# Fitting a nanobody to a helical surface of a YfcL family protein

The site on this bacterial YfcL family protein posed a problem of mixed chemistry. Its helices presented acidic side chains, which are costly to take out of water, beside hydrophobic ones, which favor burial. Glycines among them left parts of the backbone exposed. The binder, a nanobody of 119 residues, had to accommodate all three kinds of surface.

Target sequence: MLEKYEQVIDQWIEDIVNNGDDDALFASGYLQGHVAVVLAKLDDAQESDFAALENNMAECMALARKELEDADFALVQTAWLDLRDRLLA

Starting nanobody: QVQLVESGGGLVQPGGSLRLSCAASGRWFLVSDMNWVRQPPGKGLEWVSGIDWIGTETTYADSVEGRFTIIRDNDKKMVYLQMTSLKTEDTAVYYCARTLPGSTILEYEGQGTQVTVSS

The two are predicted to dock like this:
């Protein structure tokens, strides 16, 4: 299950690298690192359901709100909603 | 504008210690792997150390492993290189460099900081 999420994330990043603008590249790069940490944490805990991923990503979004300027946070939030939809598909 | 500014270089004796700093600005620091590279007198650039954007994995060139420590502080947008047991071979201009998302190319923007190790 977590390997499937990794494949979706990898394809999502590849699409953005190939077709995205600087804003998309920034936002996806930010998320890629945080999601990788979350997936490693879930793997260690042997948790694999989407609710666990989504709950841990809420903590990442709180950190993003704290450390990013408002415009950059908005880009990251929009990118997370896009990635989230892809993970659920 | 220059988004990476190195400082902290100087003249030290062999066996001495020095800490280099790299001040970052702009959006890209928090999404970049950070690295130190150096250019010895009359030679090309050589990679010294790297740290991933999260700060969980560090890597070092064989010639500095055990003597140098790379550190990043994401809250302050700083990268440091703590150097100990310095050798004359460590004499170089040291540059802070980054790798943007989706790239393997090291990007240098600062003027570097001179480290001179001499007795």

All structures and binding effects described here were inferred by computation, and none was measured. Residues are numbered sequentially along each chain, without an antibody numbering scheme. Each variant added one mutation to the incumbent, the best design up to that point, and was compared with it.

1. Once W28L was introduced, the predicted interaction with the target weakened. The binder's W28, in the first antigen-binding loop, had rested against target D22, L25 and F26, whereas the leucine variant could not be placed with confidence. Leucine is hydrophobic but much smaller than tryptophan, so it may have been unable to cover the same stretch of helix.

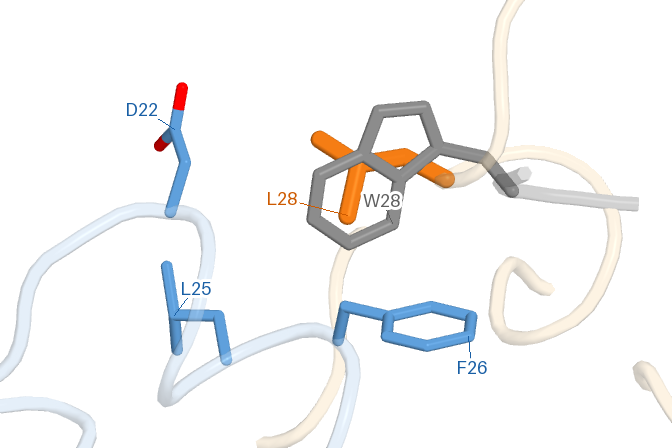
W28L is shown with the old side chain in gray, the new one in orange, and target D22, L25 and F26 in blue. Dashes in these pictures mark polar contacts in a single prediction; a bond that most other predictions lack is treated as absent in the text.

2. The R27G variant's predicted affinity seemed far lower than the incumbent's. The binder's R27 had formed salt bridges with target D23 and D72 while lying against F26 and D72. Glycine offers neither a charge nor a side chain to pack, and no reliable binding arrangement emerged. The arginine probably anchored the first loop between the two acidic residues.

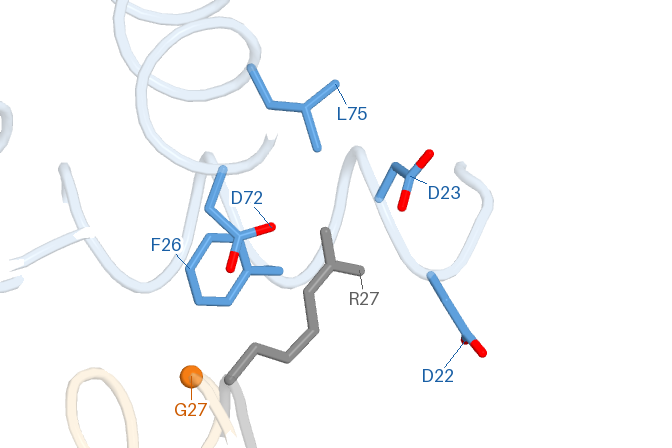
The R27G variant is laid onto the incumbent's pose beside target D22, D23, F26, D72 and L75.

3. Computed against the incumbent, P101S came out about level for binding. The binder's P101, in the third loop, had touched target L25 and G29, but serine kept no consistent contact. Elsewhere, binder D75 gained packing and a salt bridge with target K66, while binder W28 and V31 lost their contacts with target D22 and F26, respectively. These changes may have offset one another, and proline was retained.

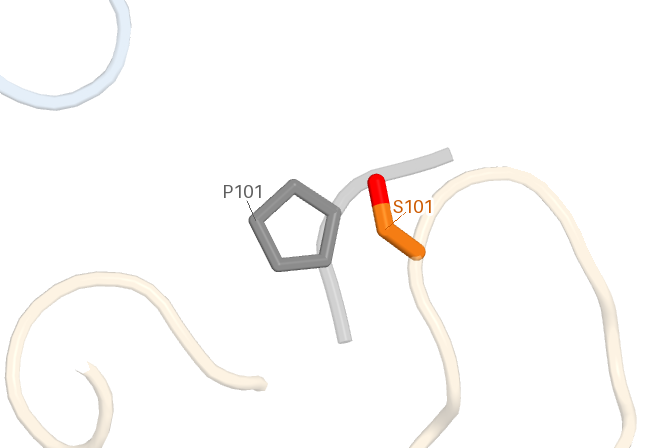
P101S is shown with the old binder laid onto the new pose and no target residue near enough to draw.

4. W28M reduced the modelled affinity for the target. The tryptophan's contacts with target D22, L25 and F26 gave way to an uncertain placement of the binder. Methionine is long and flexible but has no broad, flat face, which suggested that hydrophobic reach alone was insufficient here.

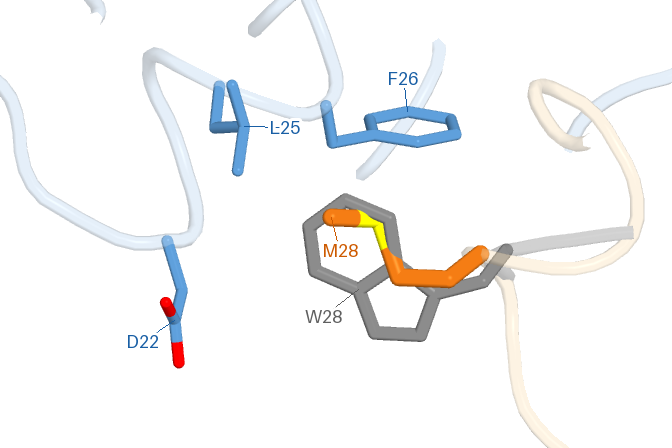
W28M is shown beside target D22, L25 and F26.

5. G102L appeared largely inconsequential for predicted binding. The binder's G102 had only grazed target V17, whereas leucine reached a hydrophobic patch formed by I13, V17 and L25. Meanwhile, binder W28 lost its contact with target D22. Leucine suited the patch chemically, but the added packing brought no clear net benefit, and the incumbent kept its glycine.

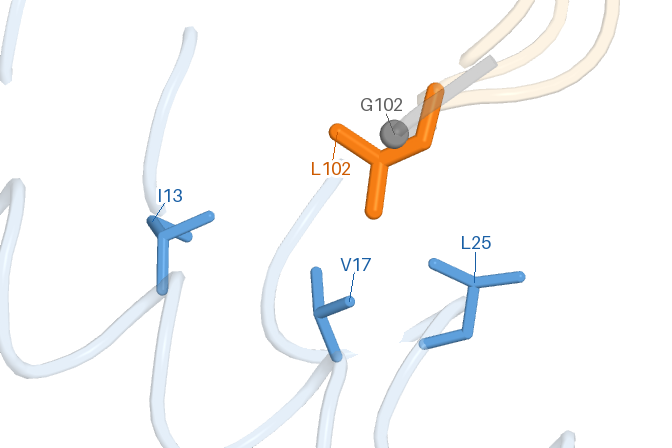
G102L is shown with target I13, V17 and L25.

6. With L30K in place, the modelled interaction weakened. The binder's L30 had lain against target E67, and the lysine variant yielded no dependable model of the complex. A lysine near a glutamate might be expected to form a salt bridge, so the contacts did not readily explain this result. Possibly leucine's packing was worth more than a flexible, solvent-exposed charge pair.

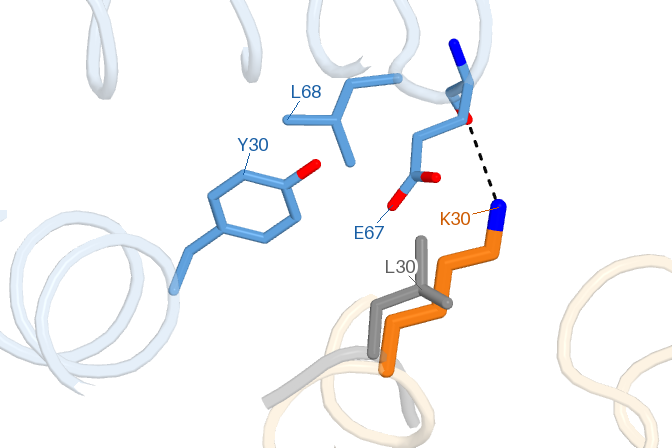
L30K is shown near target Y30, E67 and L68.

7. The W28Y variant's computed affinity seemed lower than that of the incumbent. Where tryptophan had covered target D22, L25 and F26, tyrosine left the binder without a well-defined position. Tyrosine is aromatic, but its single ring and polar hydroxyl may have been a poor match for the surface occupied by the larger indole.

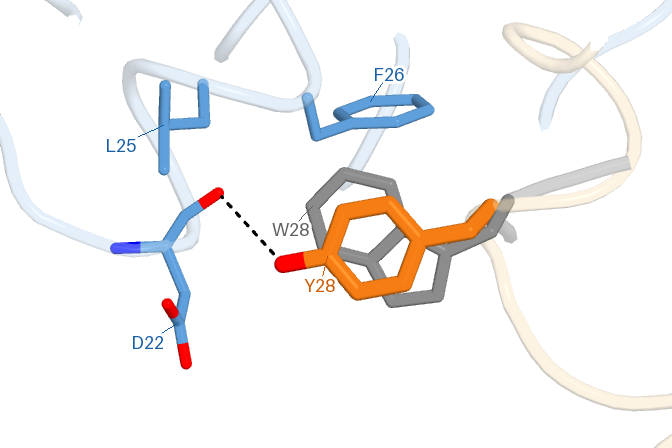
W28Y is shown alongside target D22, L25 and F26.

8. For P101F, the computed outcome against the incumbent was essentially flat. Phenylalanine kept the proline's contact with target G29 but not with L25. Binder L30, W53 and I54 gained contacts with target Y30, G29 and H34, respectively, while binder W28 lost target D22. The interface seemed to adjust to the ring without profiting from it, and the mutation was not carried forward.

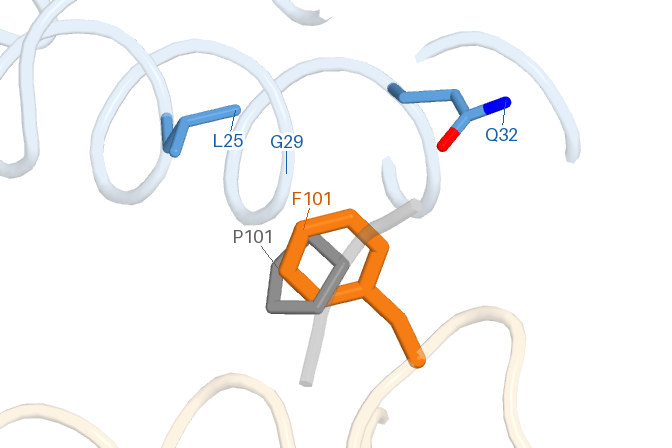
P101F is shown with target L25, G29 and Q32.

9. W28K lowered the predicted affinity for the target. Lysine could in principle have paired with target D22, one of the tryptophan's partners, but no trustworthy pose was obtained. The other two partners, L25 and F26, are hydrophobic, and a slender, charged side chain was probably a poor replacement for the ring that had covered them.

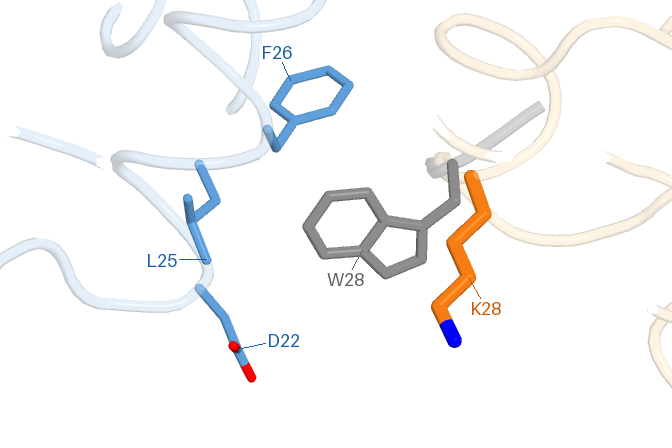
W28K is shown next to target D22, L25 and F26.

10. W28F appeared detrimental to predicted binding. The packing against target D22, L25 and F26 was again replaced by an unresolved binding geometry. Because phenylalanine lacks tyrosine's hydroxyl, that group could not be the whole difficulty with a smaller aromatic residue. Taken together, the leucine, methionine, tyrosine, lysine and phenylalanine variants suggested a need for the size and shape of the indole itself.

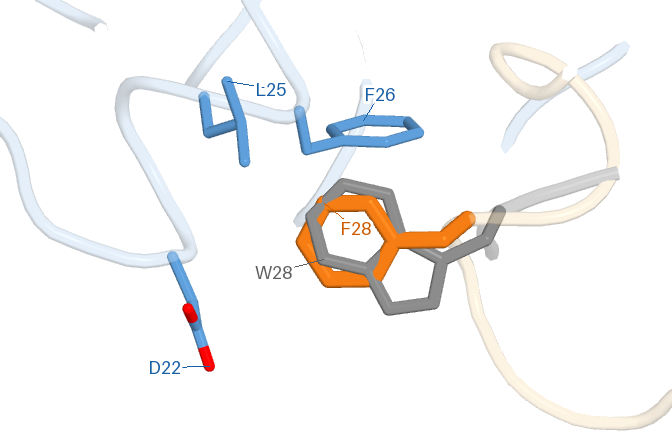
W28F is shown against target D22, L25 and F26.

11. Once P101L was introduced, the predicted interaction persisted almost unaltered. Proline had packed against target L25 and G29, whereas leucine only brushed G29, and binder L30 picked up a contact with target Y30. Since serine, phenylalanine and leucine all fared about as well as proline, this side chain probably contributed little that was specific. Proline stayed.

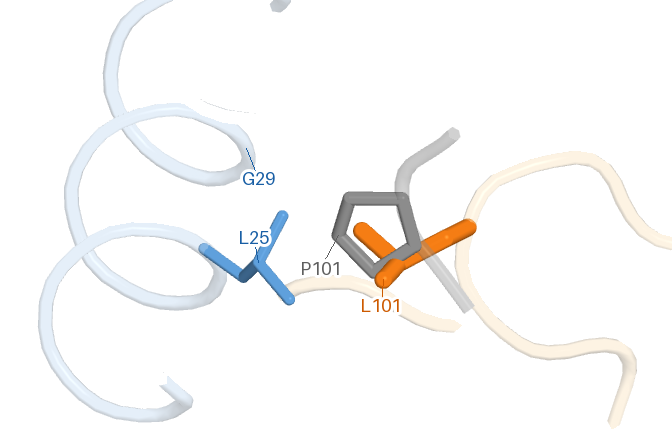
P101L is shown beside target L25 and G29.

12. The G102Y variant's predicted affinity seemed higher than the incumbent's. In place of glycine's marginal contact with target V17, tyrosine packed against I13, V17, L25, G29 and Q32. It also formed hydrogen bonds to target S28 and to the backbone of S28 and G29, although binder P101 lost its contact with target L25. Leucine had reached the same hydrophobic patch without a clear gain, so the benefit plausibly came from tyrosine's broader ring, its hydrogen bonds, or both. This variant became the incumbent.

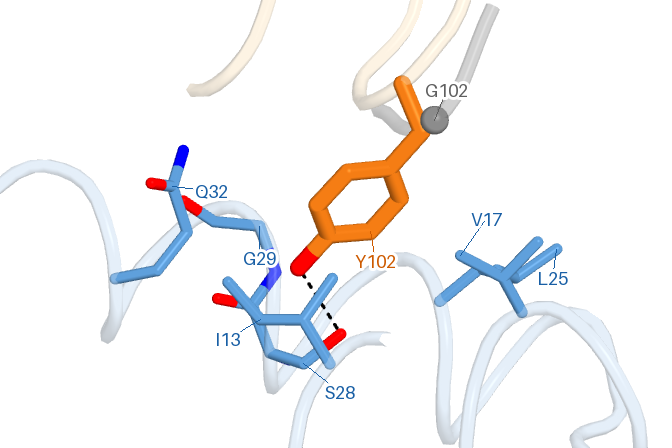
G102Y is shown among target I13, V17, L25, S28, G29 and Q32.

13. Computed against the new incumbent, R27I was strongly negative for binding. Arginine had bridged target D23 and D72 and packed against F26 and D72, but the isoleucine variant had no convincing placement. A hydrophobic side chain might suit F26, yet it cannot pair with either carboxylate. As with glycine, the loss of charge and reach was the likely cause.

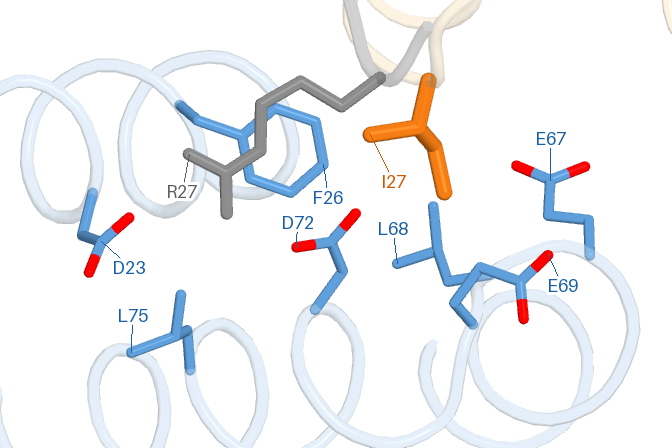
The R27I variant is laid onto the incumbent's pose near target residues including D23, F26, E67 and D72.

14. I54L improved the modelled affinity for the target. The binder's I54, in the second loop, had packed against target V37, whereas leucine only skimmed it, and binder W53 lost a contact that it had made with target Y30 in the incumbent. The two isomers differ in where they branch, which can affect how comfortably a loop sits, but the contacts did not account for the gain. L54 joined Y102 in the incumbent.

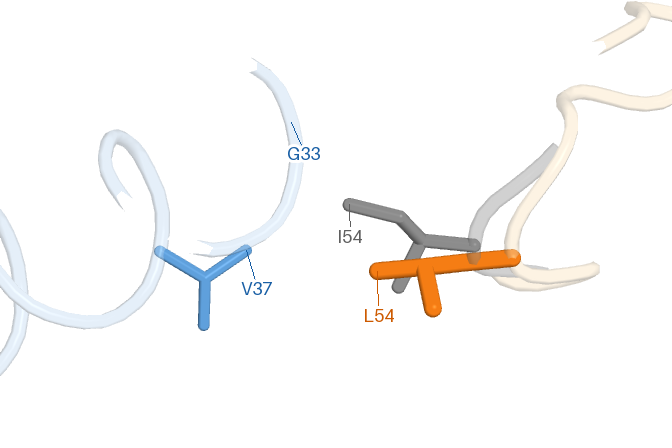
I54L is shown with target G33 and V37.

15. W53M appeared beneficial to predicted binding. The binder's W53 had lain against target G33 and H34, while methionine settled against Y30 and G33. Binder L54 now packed against target H34 and V37, and binder V31 regained a contact with target G29 that had been present at the start. The slimmer, more flexible side chain may have let its neighbors sit closer to the helix. M53 was carried forward with L54 and Y102.

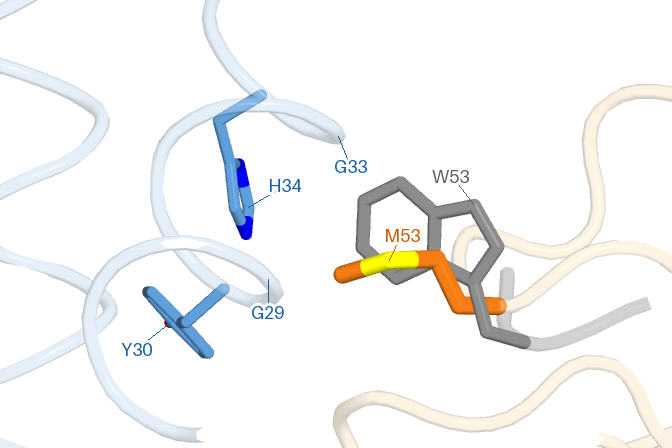
W53M is shown beside target G29, Y30, G33 and H34.

16. Once R27L was introduced, the predicted interaction weakened sharply. The incumbent's arginine had held salt bridges to target D23 and D72 and a contact with F26, whereas the leucine variant could not be positioned reliably. Leucine thus behaved like glycine and isoleucine, supporting the inference that this position needed a long, positively charged side chain. Arginine was kept.

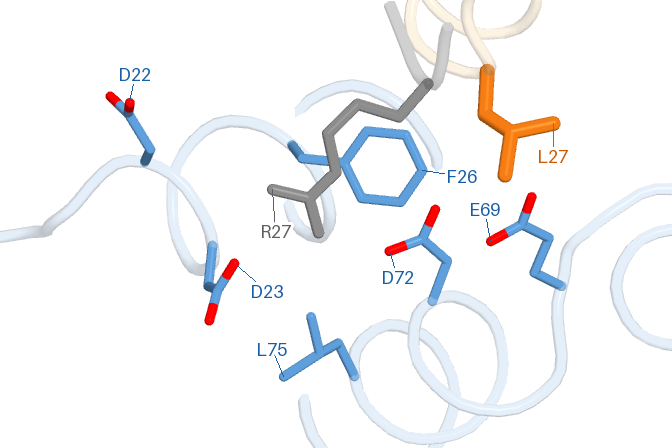
The R27L variant is laid onto the incumbent's pose beside target D22, D23, F26, E69, D72 and L75.

The best design overall combined W53M, I54L and G102Y. Its predicted binding was far better than that of the starting nanobody, and its interface was modelled with confidence.

Final nanobody: QVQLVESGGGLVQPGGSLRLSCAASGRWFLVSDMNWVRQPPGKGLEWVSGIDMLGTETTYADSVEGRFTIIRDNDKKMVYLQMTSLKTEDTAVYYCARTLPYSTILEYEGQGTQVTVSS

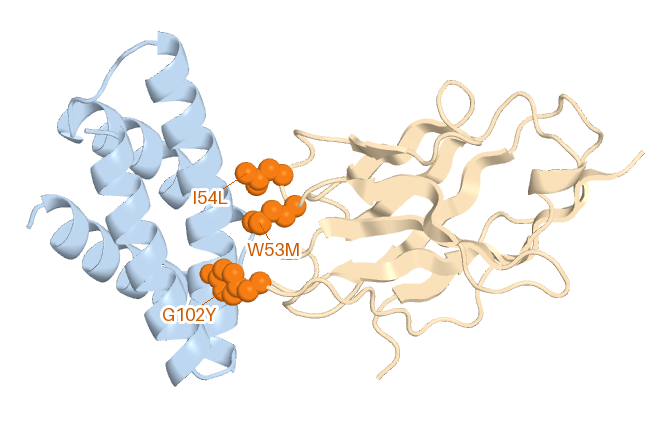
The whole final complex is shown with the target in pale blue, the binder in pale orange, and the side chains introduced by W53M, I54L and G102Y as orange spheres.

For this target, the predictions favored a binder with two anchors in its first loop: an arginine at 27 to span target D23 and D72, and a tryptophan at 28 to cover target D22, L25 and F26. Beside them, leucine was preferred to lysine at binder position 30. Binder V31 packed against target F26, G29 and Y30, although its importance was not tested.

In the third loop, the predictions favored tyrosine at 102, which combined packing against target I13, V17 and L25 with hydrogen bonds at S28 and G29. Binder position 101 tolerated quite different side chains. In the second loop, they favored methionine at 53 and leucine at 54, nonaromatic hydrophobic residues that together lay along target Y30, G33, H34 and V37.

The predictions argued against shorter, uncharged residues in place of binder R27 and smaller side chains in place of W28. They also cautioned against assuming that every acidic residue on this target would reward a nearby positive charge, or that extra hydrophobic contact alone would improve the design.